The target is the molybdopterin synthase sulfur carrier subunit from a Thermanaeromonas species.

Target sequence: MEVKVSTILDLAQFLGTSELTVSVPAKATVMNVLEAVRELTGRDVREKIIAPETGDLKSFIRVFVEGRDVRFLQGLATPVNPGDTVLILPPAAGG

Starting nanobody, numbered sequentially along the chain: QVQLQESGGGLVQAGGSLRLSCAASERVFSTFDMGWFRQAPGREREFLAQILGDTGATYYAESVKDRTTISRDNAKNTVYLEMNNLNADDTGIYFCAALDLSPSGPDPYKIYWGQGTQVTVSS

Structure prediction before any mutation:
């Protein structure tokens, strides 16, 4: 299934685009979407947004699935559906 | 601990507007995102709006985004929800929420909830 990934600022510069579409398996989660971004682009966005010690999102990183903050859902294990947009927001202003 | 207190609920006529306030017990806006949810009887809590702590950017549930505004006053440590064109489906308890952006301690996704304020829409 296809999922759109959208981002801005330093993450868009890191990925070389502000928007891309990835293919993920059925019953995929946000983590699977992030893995698909690395497979498509060769750029591992997880290094920028996930704290390696905990496996959780870093401070001031936000991830939205269809406009809903995953911290109000299941975090990185939040399921995605076909045609969903995953928005990844980096910290503001050099944060 | 963050304590949140909603106010501004009550009885509103269909087609009217509401303006809710949520006062926080501490200065938390730079490190917390603030949100509004609601819950009708027998239903799960429904996301309405979120305002980001560090940027002030706003995000809305699609079903209400055309008639809803979240805003804040950092000096008063208060977040607001304004909603227009109310109908009976807007009846419920409205909750303020604070989401800690600094994942520390045993619960890195800690959500602080207010006690809620009842909004009843009559026709």
């Amino acid at each position: 299934m296809e999922v759109k990934v959208s981002t801005i600022l330093d993450l868009a510069q890191f990925l070389g685009t502000s928007e891309l579409t990835v293919s993920v398996p059925a019953k995929a989660t946000v983590m699977n979407v992030l893995e698909a971004v690395r497979e498509l682009t060769g750029r591992d966005v997880r290094e920028k947004i996930i704290a390696p010690e905990t496996g959780d999102l870093k401070s001031f990183i936000r991830v939205f699935v269809e406009g809903r903050d995953v911290r109000f859902l299941q975090g990185l294990a939040t399921p995605v559906n076909p045609g969903d947009t995953v928005l990844i927001l980096p910290p503001a202003a050099g944060g | 601990q963050v304590q949140l207190q909603e106010s501004g609920g009550g009885l509103v006529q269909a087609g009217g507007s509401l303006r809710l306030s949520c006062a926080a017990s501490e200065r938390v806006f730079s490190t917390f995102d603030m949100g509004w949810f609601r819950q009708a009887p027998g239903r799960e809590r429904e996301f309405l709006a979120q305002i980001l702590g560090d940027t002030g950017a706003t995000y809305y549930a699609e079903s209400v985004k055309d008639r809803t505004t979240i805003s804040r006053d950092n000096a008063k440590n208060t977040v607001y929800l304004e909603m227009n064109n109310l109908n009976a489906d807007d009846t419920g308890i409205y909750f303020c929420a604070a989401l800690d952006l600094s994942p520390s301690g045993p619960d890195p996704y800690k959500i602080y909830w207010g006690q809620g304020t009842q909004v009843t829409v009559s026709s």

All structures and binding outcomes described here were computed, not measured, and remain predictions.

## Variant 1: CDR2 and CDR3

The starting nanobody, the first template, received glutamate in place of Gln50, phenylalanine in place of Leu52, tyrosine in place of Leu101 and glycine in place of Ile111. This variant ranked lower.

It could not be placed reliably on the target. In the template, Gln50 hydrogen-bonded to target Asp69, while Leu52, Leu101 and Ile111 lay against target Arg62, Phe60 and Phe72, respectively. Glutamate may have been repelled by Asp69, or the new rings may have crowded their sites, but no edit could be singled out.

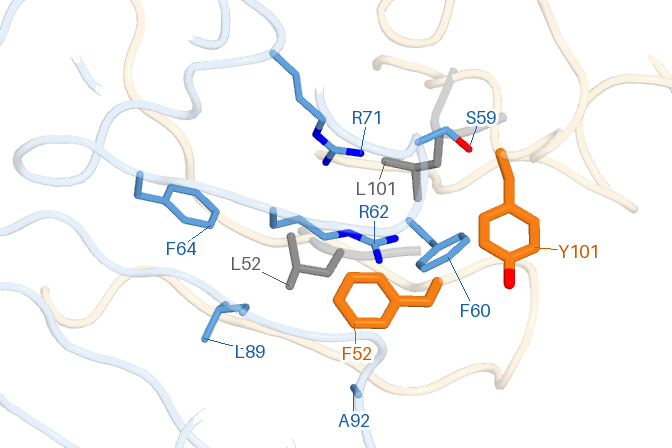
Tyr101 and Phe52 near target Ser59, Phe60, Arg62 and Phe64, with old side chains gray, new ones orange and target residues blue. Dashes in these pictures mark polar contacts in a single prediction; the text counts only contacts that most of the models share.

## Variant 2: positions 101 and 111

With threonine in place of Leu101 and glycine in place of Ile111, both in CDR3, the ranking was essentially unchanged, and the template stayed.

Thr101 kept the backbone hydrogen bond to target Ser59 but no longer rested on Phe60. Gly111 lost touch with target Phe72, while the binder's Tyr109 gained a contact with target Gly75. Neither original side chain seemed essential, so Gly111 alone probably did not explain the previous result.

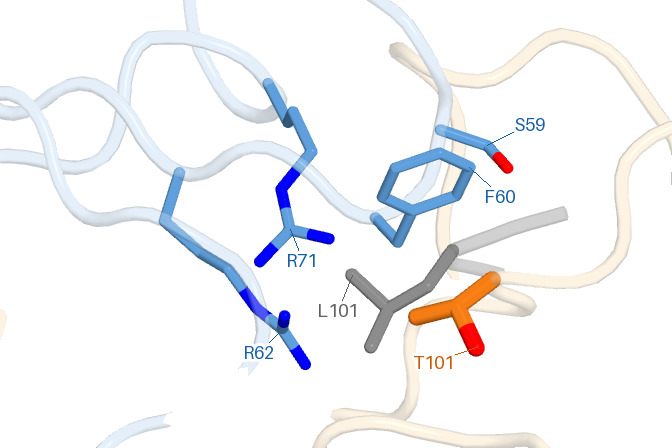
Threonine in place of Leu101, beside target Ser59, Phe60 and Arg62.

## Variant 3: position 99

Isoleucine in place of Leu99, in CDR3, gave a variant expected to be a stronger binder. It became the template.

Both side chains lay against Arg71 and Phe72 on a target helix, so the contacts did not explain the gain. Isoleucine branches closer to the backbone than leucine, which may have given a better fit at the same size.

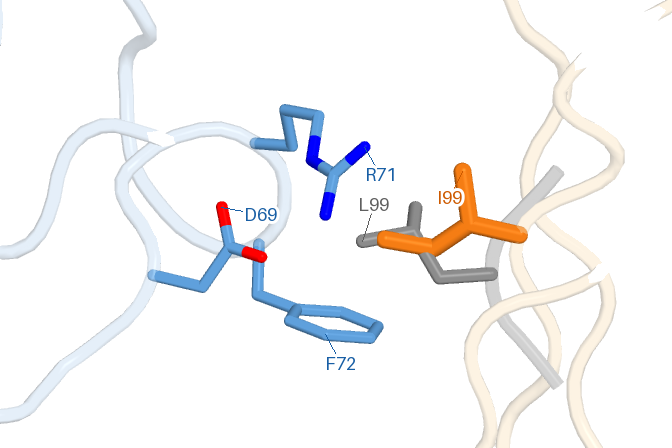
Isoleucine in place of Leu99, near target Asp69, Arg71 and Phe72.

## Variant 4: CDR2 and CDR3

The edits were methionine in place of Thr55, phenylalanine in place of Tyr59, serine in place of Pro103 and lysine in place of Pro106. The modelled interface improved, and all four were carried forward.

Thr55 had only grazed target Ala92, whereas the longer Met55 settled against it and Leu89. Phe59 stayed on target Phe64 and exchanged Leu89 for Leu87, a nonpolar patch that plausibly suited a ring without a hydroxyl. Ser103 added a backbone hydrogen bond to target Ser59, while Lys106, like the proline, only brushed target Thr54. The binder's Asp54 also left target Phe60 and hydrogen-bonded to the backbone of Ala92. The credit belonged to the set as a whole.

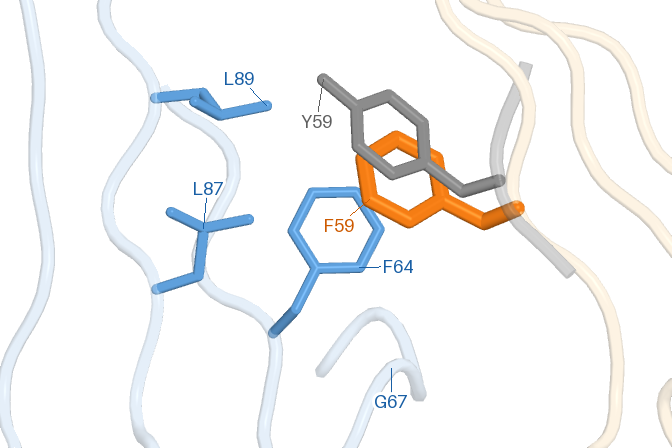
Phenylalanine in place of Tyr59, with target Phe64, Leu87 and Leu89.

## Variant 5: all three CDRs

This variant carried asparagine in place of Asp33, isoleucine in place of Phe59, isoleucine in place of Pro108 and arginine in place of Tyr109. It ranked far lower.

No dependable pose emerged. In the template, Asp33 formed salt bridges with target Arg62 and Arg71, which neutral asparagine cannot do. Phe59 covered target Phe64 and Leu87, and Pro108 made only glancing contacts. Tyr109 hydrogen-bonded to target Asp56 and leaned on Leu57 and Arg71, so arginine there may have brought like charges together.

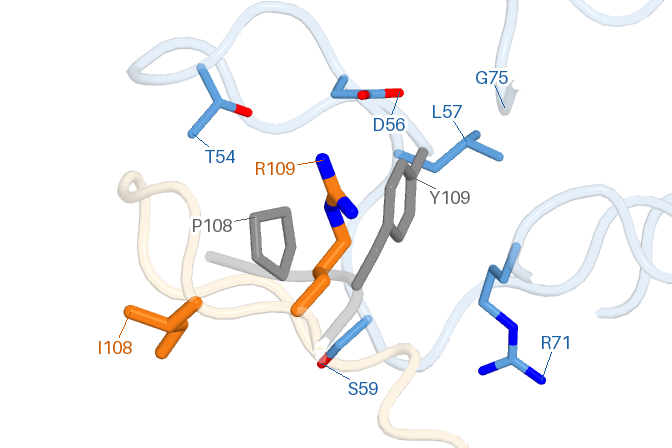
Arg109 and Ile108 laid onto the template's pose, near target Asp56, Leu57, Ser59 and Arg71.

## Variant 6: positions 55, 99 and 103

With phenylalanine in place of Met55, methionine in place of Ile99 and leucine in place of Ser103, the modelled interface deteriorated.

Phe55 reached further than methionine, adding target Ile8, Leu9 and Pro91, and Met99 kept target Arg71 and Phe72. Leu103 lost the backbone hydrogen bond to target Ser59, although the binder's Ser104 picked one up. Target Phe72 gained the binder's Gln50 as a neighbor and lost Ala97. These shifts offered no clear cause, but broader contact did not guarantee a higher rank.

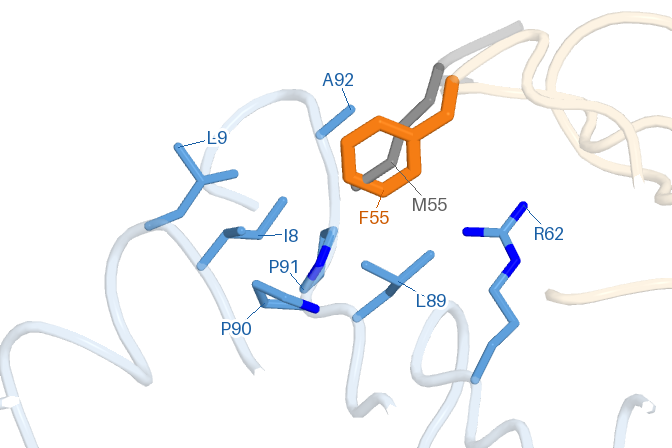
Phenylalanine in place of Met55, among target Ile8, Leu9, Leu89, Pro91 and Ala92.

## Variant 7: position 52

Glutamate in place of Leu52, in CDR2, was expected to make a much weaker binder.

The leucine had lain across Arg62 and Phe64 on the target's strands, and the variant had no reliable pose. A nearby arginine might seem to invite an acid, but the binder's Asp33 and Asp54 already paired with Arg62. Glutamate probably crowded in more negative charge while removing nonpolar cover from Phe64.

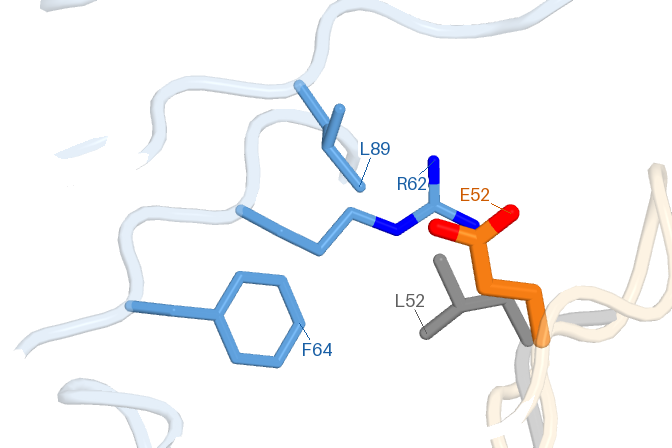
Glutamate in place of Leu52, laid onto the template's pose beside target Arg62, Phe64 and Leu89.

## Variant 8: position 52

Next came methionine in place of Leu52, and the variant ranked lower.

Methionine kept the contacts with target Arg62 and Phe64, so no lost partner accounted for the drop. It was better tolerated than glutamate, consistent with a nonpolar site, but its flexible chain may have fitted less snugly than leucine's branched end.

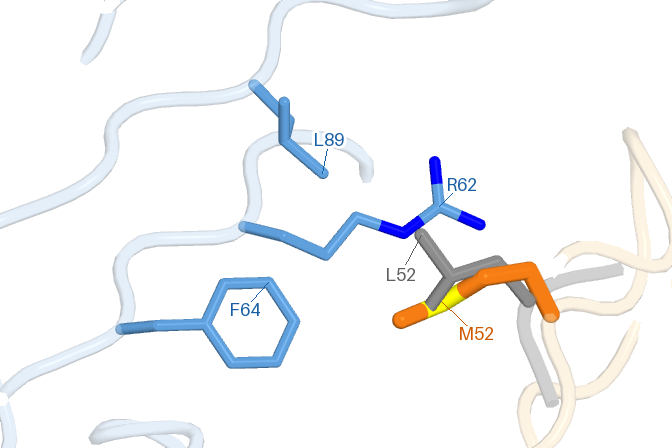
Methionine in place of Leu52, with target Arg62, Phe64 and Leu89.

## Variant 9: positions 55, 59 and 99

Threonine in place of Met55, tyrosine in place of Phe59 and leucine in place of Ile99 restored three starting residues. The modelled interface deteriorated sharply.

The binding arrangement became uncertain. The template's residues had covered target Leu89 and Ala92, Phe64 and Leu87, and Arg71 and Phe72, respectively. Since the binder's Ser103 and Lys106 remained, they seemed unable to sustain the earlier gains without this nonpolar group.

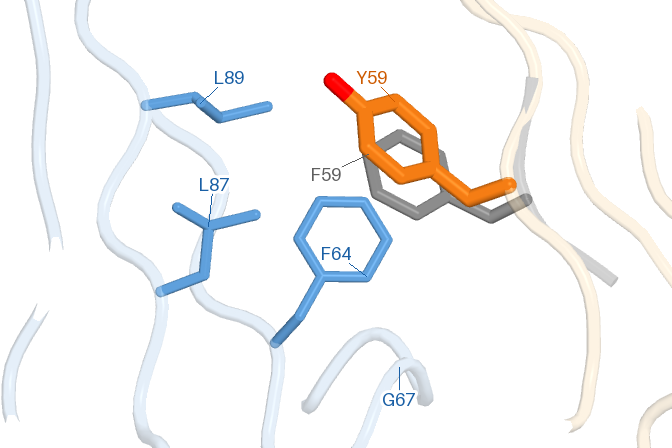
Tyrosine in place of Phe59, near target Phe64, Leu87 and Leu89.

## Variant 10: CDR1 and CDR3

Serine in place of Asp33, leucine in place of Ile99 and alanine in place of Gly105 produced a variant that ranked far lower.

Its position on the target was unresolved. Serine could not replace the salt bridges to target Arg62 and Arg71, and leucine undid a favorable edit beside Phe72, so both probably contributed. Gly105 had only skimmed target Glu53 and Thr54.

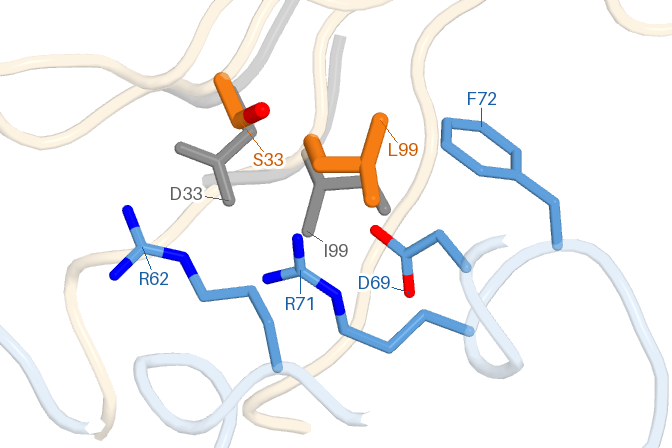
Leu99 and Ser33 laid onto the template's pose, near target Arg62, Asp69, Arg71 and Phe72.

## Variant 11: position 105

Serine in place of Gly105, in CDR3, left the modelled interface about as good as before. The template was kept.

Both residues made only faint contact with Glu53 and Thr54 in a target loop. This edge of the interface apparently had room for a small side chain but offered it little.

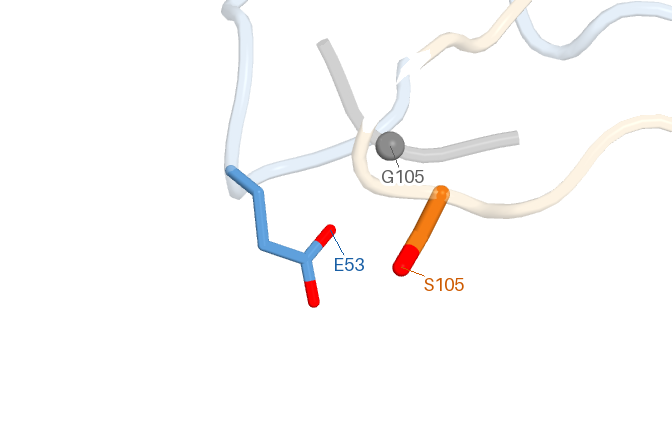
Serine in place of Gly105, near target Glu53.

## Variant 12: positions 33, 99 and 103

A variant with tyrosine in place of Asp33, tryptophan in place of Ile99 and asparagine in place of Ser103 was expected to be a far weaker binder.

No convincing complex was found. Asp33 and Ile99 had both met target Arg71, so large rings there may have competed for space as well as removing a charge. Whether Asn103 could keep the backbone hydrogen bond to target Ser59 was unknown.

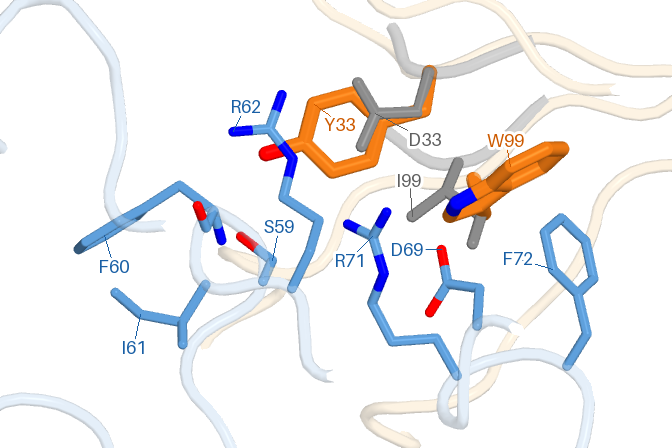
Tyr33 and Trp99 laid onto the template's pose, among target Phe60, Arg62, Arg71 and Phe72.

## Variant 13: positions 54, 99 and 103

Here the edits were asparagine in place of Asp54, alanine in place of Ile99 and arginine in place of Ser103. The ranking fell steeply.

The pose was too uncertain to read. Asp54 had formed a salt bridge with target Arg62, and asparagine kept its shape without its charge. Alanine probably left a gap beside target Arg71 and Phe72, while Arg103 brought bulk to a position that had bonded to target Ser59.

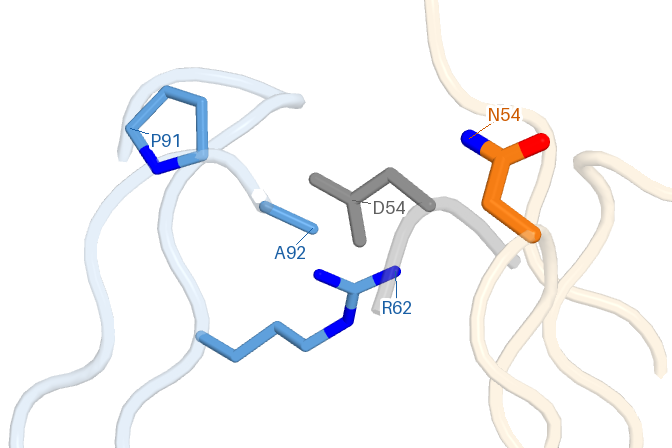
Asparagine in place of Asp54, near target Arg62, Pro91 and Ala92.

## Variant 14: all three CDRs

The template received alanine in place of Asp33, phenylalanine in place of Leu52, asparagine in place of Asp54 and tyrosine in place of Leu101. The modelled interface deteriorated greatly.

All four original residues had touched target Arg62, the aspartates through salt bridges and the leucines through packing. Removing those charges while enlarging their neighbors plausibly dismantled the site, though there was no trustworthy pose to confirm it.

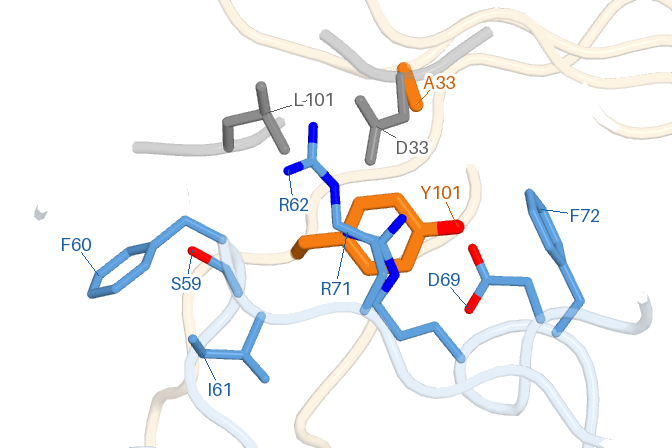
Tyr101 and Ala33 laid onto the template's pose, near target Ser59, Phe60, Arg62 and Arg71.

## Variant 15: position 54

With valine in place of Asp54, in CDR2, the nanobody was expected to be a weaker binder.

Valine still rested on target Ala92 but lost both the hydrogen bond to its backbone and the salt bridge to Arg62. As a lone edit, it suggested that the aspartate's polar interactions mattered and that packing could not replace them.

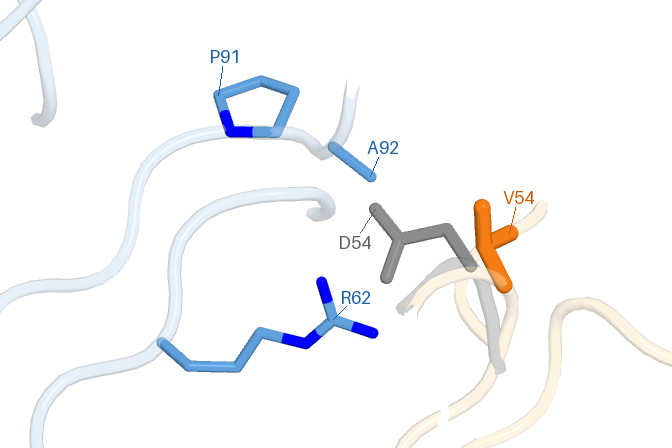
Valine in place of Asp54, beside target Arg62, Pro91 and Ala92.

## Variant 16: CDR1 and CDR3

Glycine in place of Ser30, threonine in place of Ser102 and serine in place of Gly105 together ranked higher. This variant became the template.

The contacts did not explain why. Position 30 had no lasting target contact before or after, position 102 still only grazed target Ser59, and Ser105 lost the faint contact with target Glu53 and Thr54. Ser105 alone had been neutral, so the other edits or the combination may have helped, perhaps by adjusting loop shape.

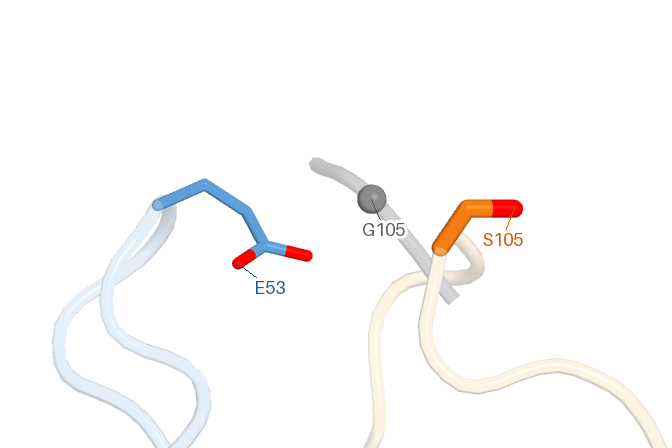
Serine in place of Gly105, shown with target Glu53.

## Variant 17: all three CDRs

With isoleucine in place of Asp33, isoleucine in place of Leu52 and glycine in place of Ser104, the variant ranked much lower.

It had no well-defined pose. Ile33 could not pair with the charges of target Arg62 and Arg71, and Ile52 changed the branching of a side chain lying on Arg62 and Phe64. Ser104 had made no lasting contact, though glycine may have loosened CDR3.

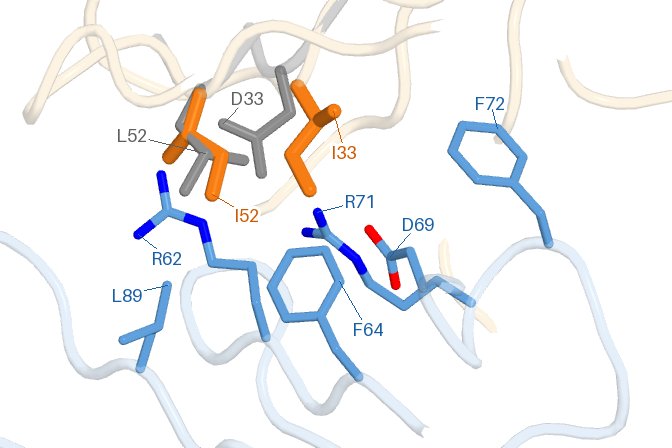
Ile33 and Ile52 laid onto the template's pose, near target Arg62, Phe64, Asp69 and Arg71.

## Variant 18: positions 104 and 108

Proline in place of Ser104 and arginine in place of Pro108 both altered CDR3. The modelled interface improved, and both edits were kept.

Pro108 had only brushed Asp56 in a target loop, whereas Arg108 formed a salt bridge with it. Position 104 remained without a steady target contact, though proline may have stiffened the loop. The new charge pair was the visible explanation, but neither edit was tried alone.

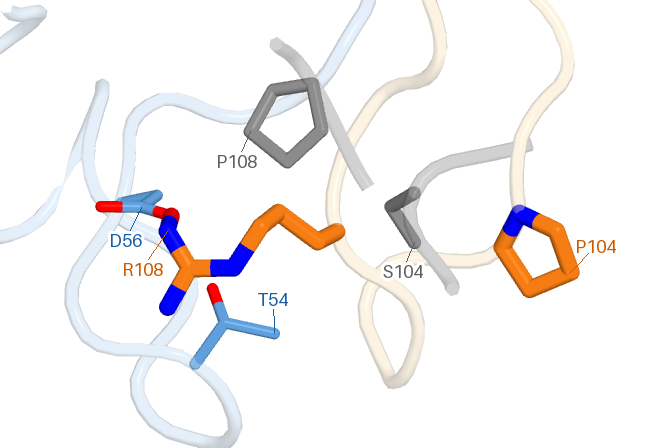
Arg108 and Pro104 near target Thr54 and Asp56, with the two binders superimposed.

## The resulting design

Variant 18 was the best design overall. It ranked far higher than the starting nanobody, and its interface was predicted with confidence.

Final sequence: QVQLQESGGGLVQAGGSLRLSCAASERVFGTFDMGWFRQAPGREREFLAQILGDMGATFYAESVKDRTTISRDNAKNTVYLEMNNLNADDTGIYFCAAIDLTSPSKDRYKIYWGQGTQVTVSS

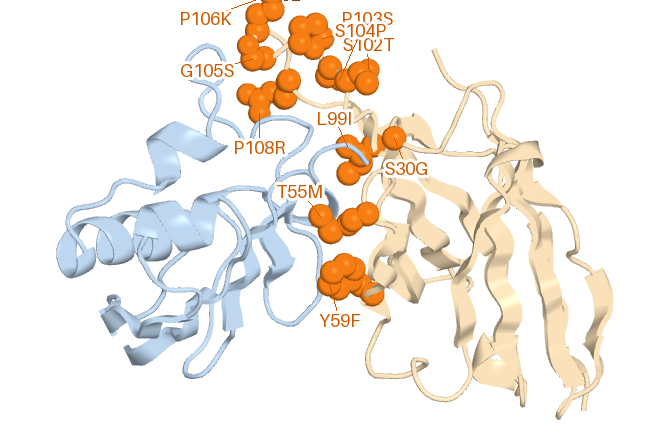
The whole final complex, with the target pale blue, the binder pale orange and side chains that differ from the start as orange spheres.

## What the predictions favored

Around target Arg62, the predictions favored aspartates at binder positions 33 and 54, with leucine at 52 covering Arg62 and Phe64. Asp33 also paired with target Arg71, and every variant lacking it ranked far lower despite its closeness to target Asp69, although all carried other edits.

Nonpolar target surfaces favored hydrophobic side chains of the right shape. Isoleucine outranked leucine at 99 against target Arg71 and Phe72, with the binder's Phe37, Ala97, Ile111 and Trp113 also surrounding Phe72. Phe59 on target Phe64, Leu87 and Leu89, and Met55 on target Ala92, were favored as part of a group.

The best design also had Gln50 hydrogen-bonded to target Asp69, backbone hydrogen bonds from positions 101 and 103 to target Ser59, and Arg108 paired with target Asp56. Positions 101, 105 and 111 tolerated some change.

The predictions argued against removing either aspartate, placing an acid or methionine at 52, and, less directly, putting large rings at 33, 52 or 99. They favored matched charge and close fit over simply touching more of the target.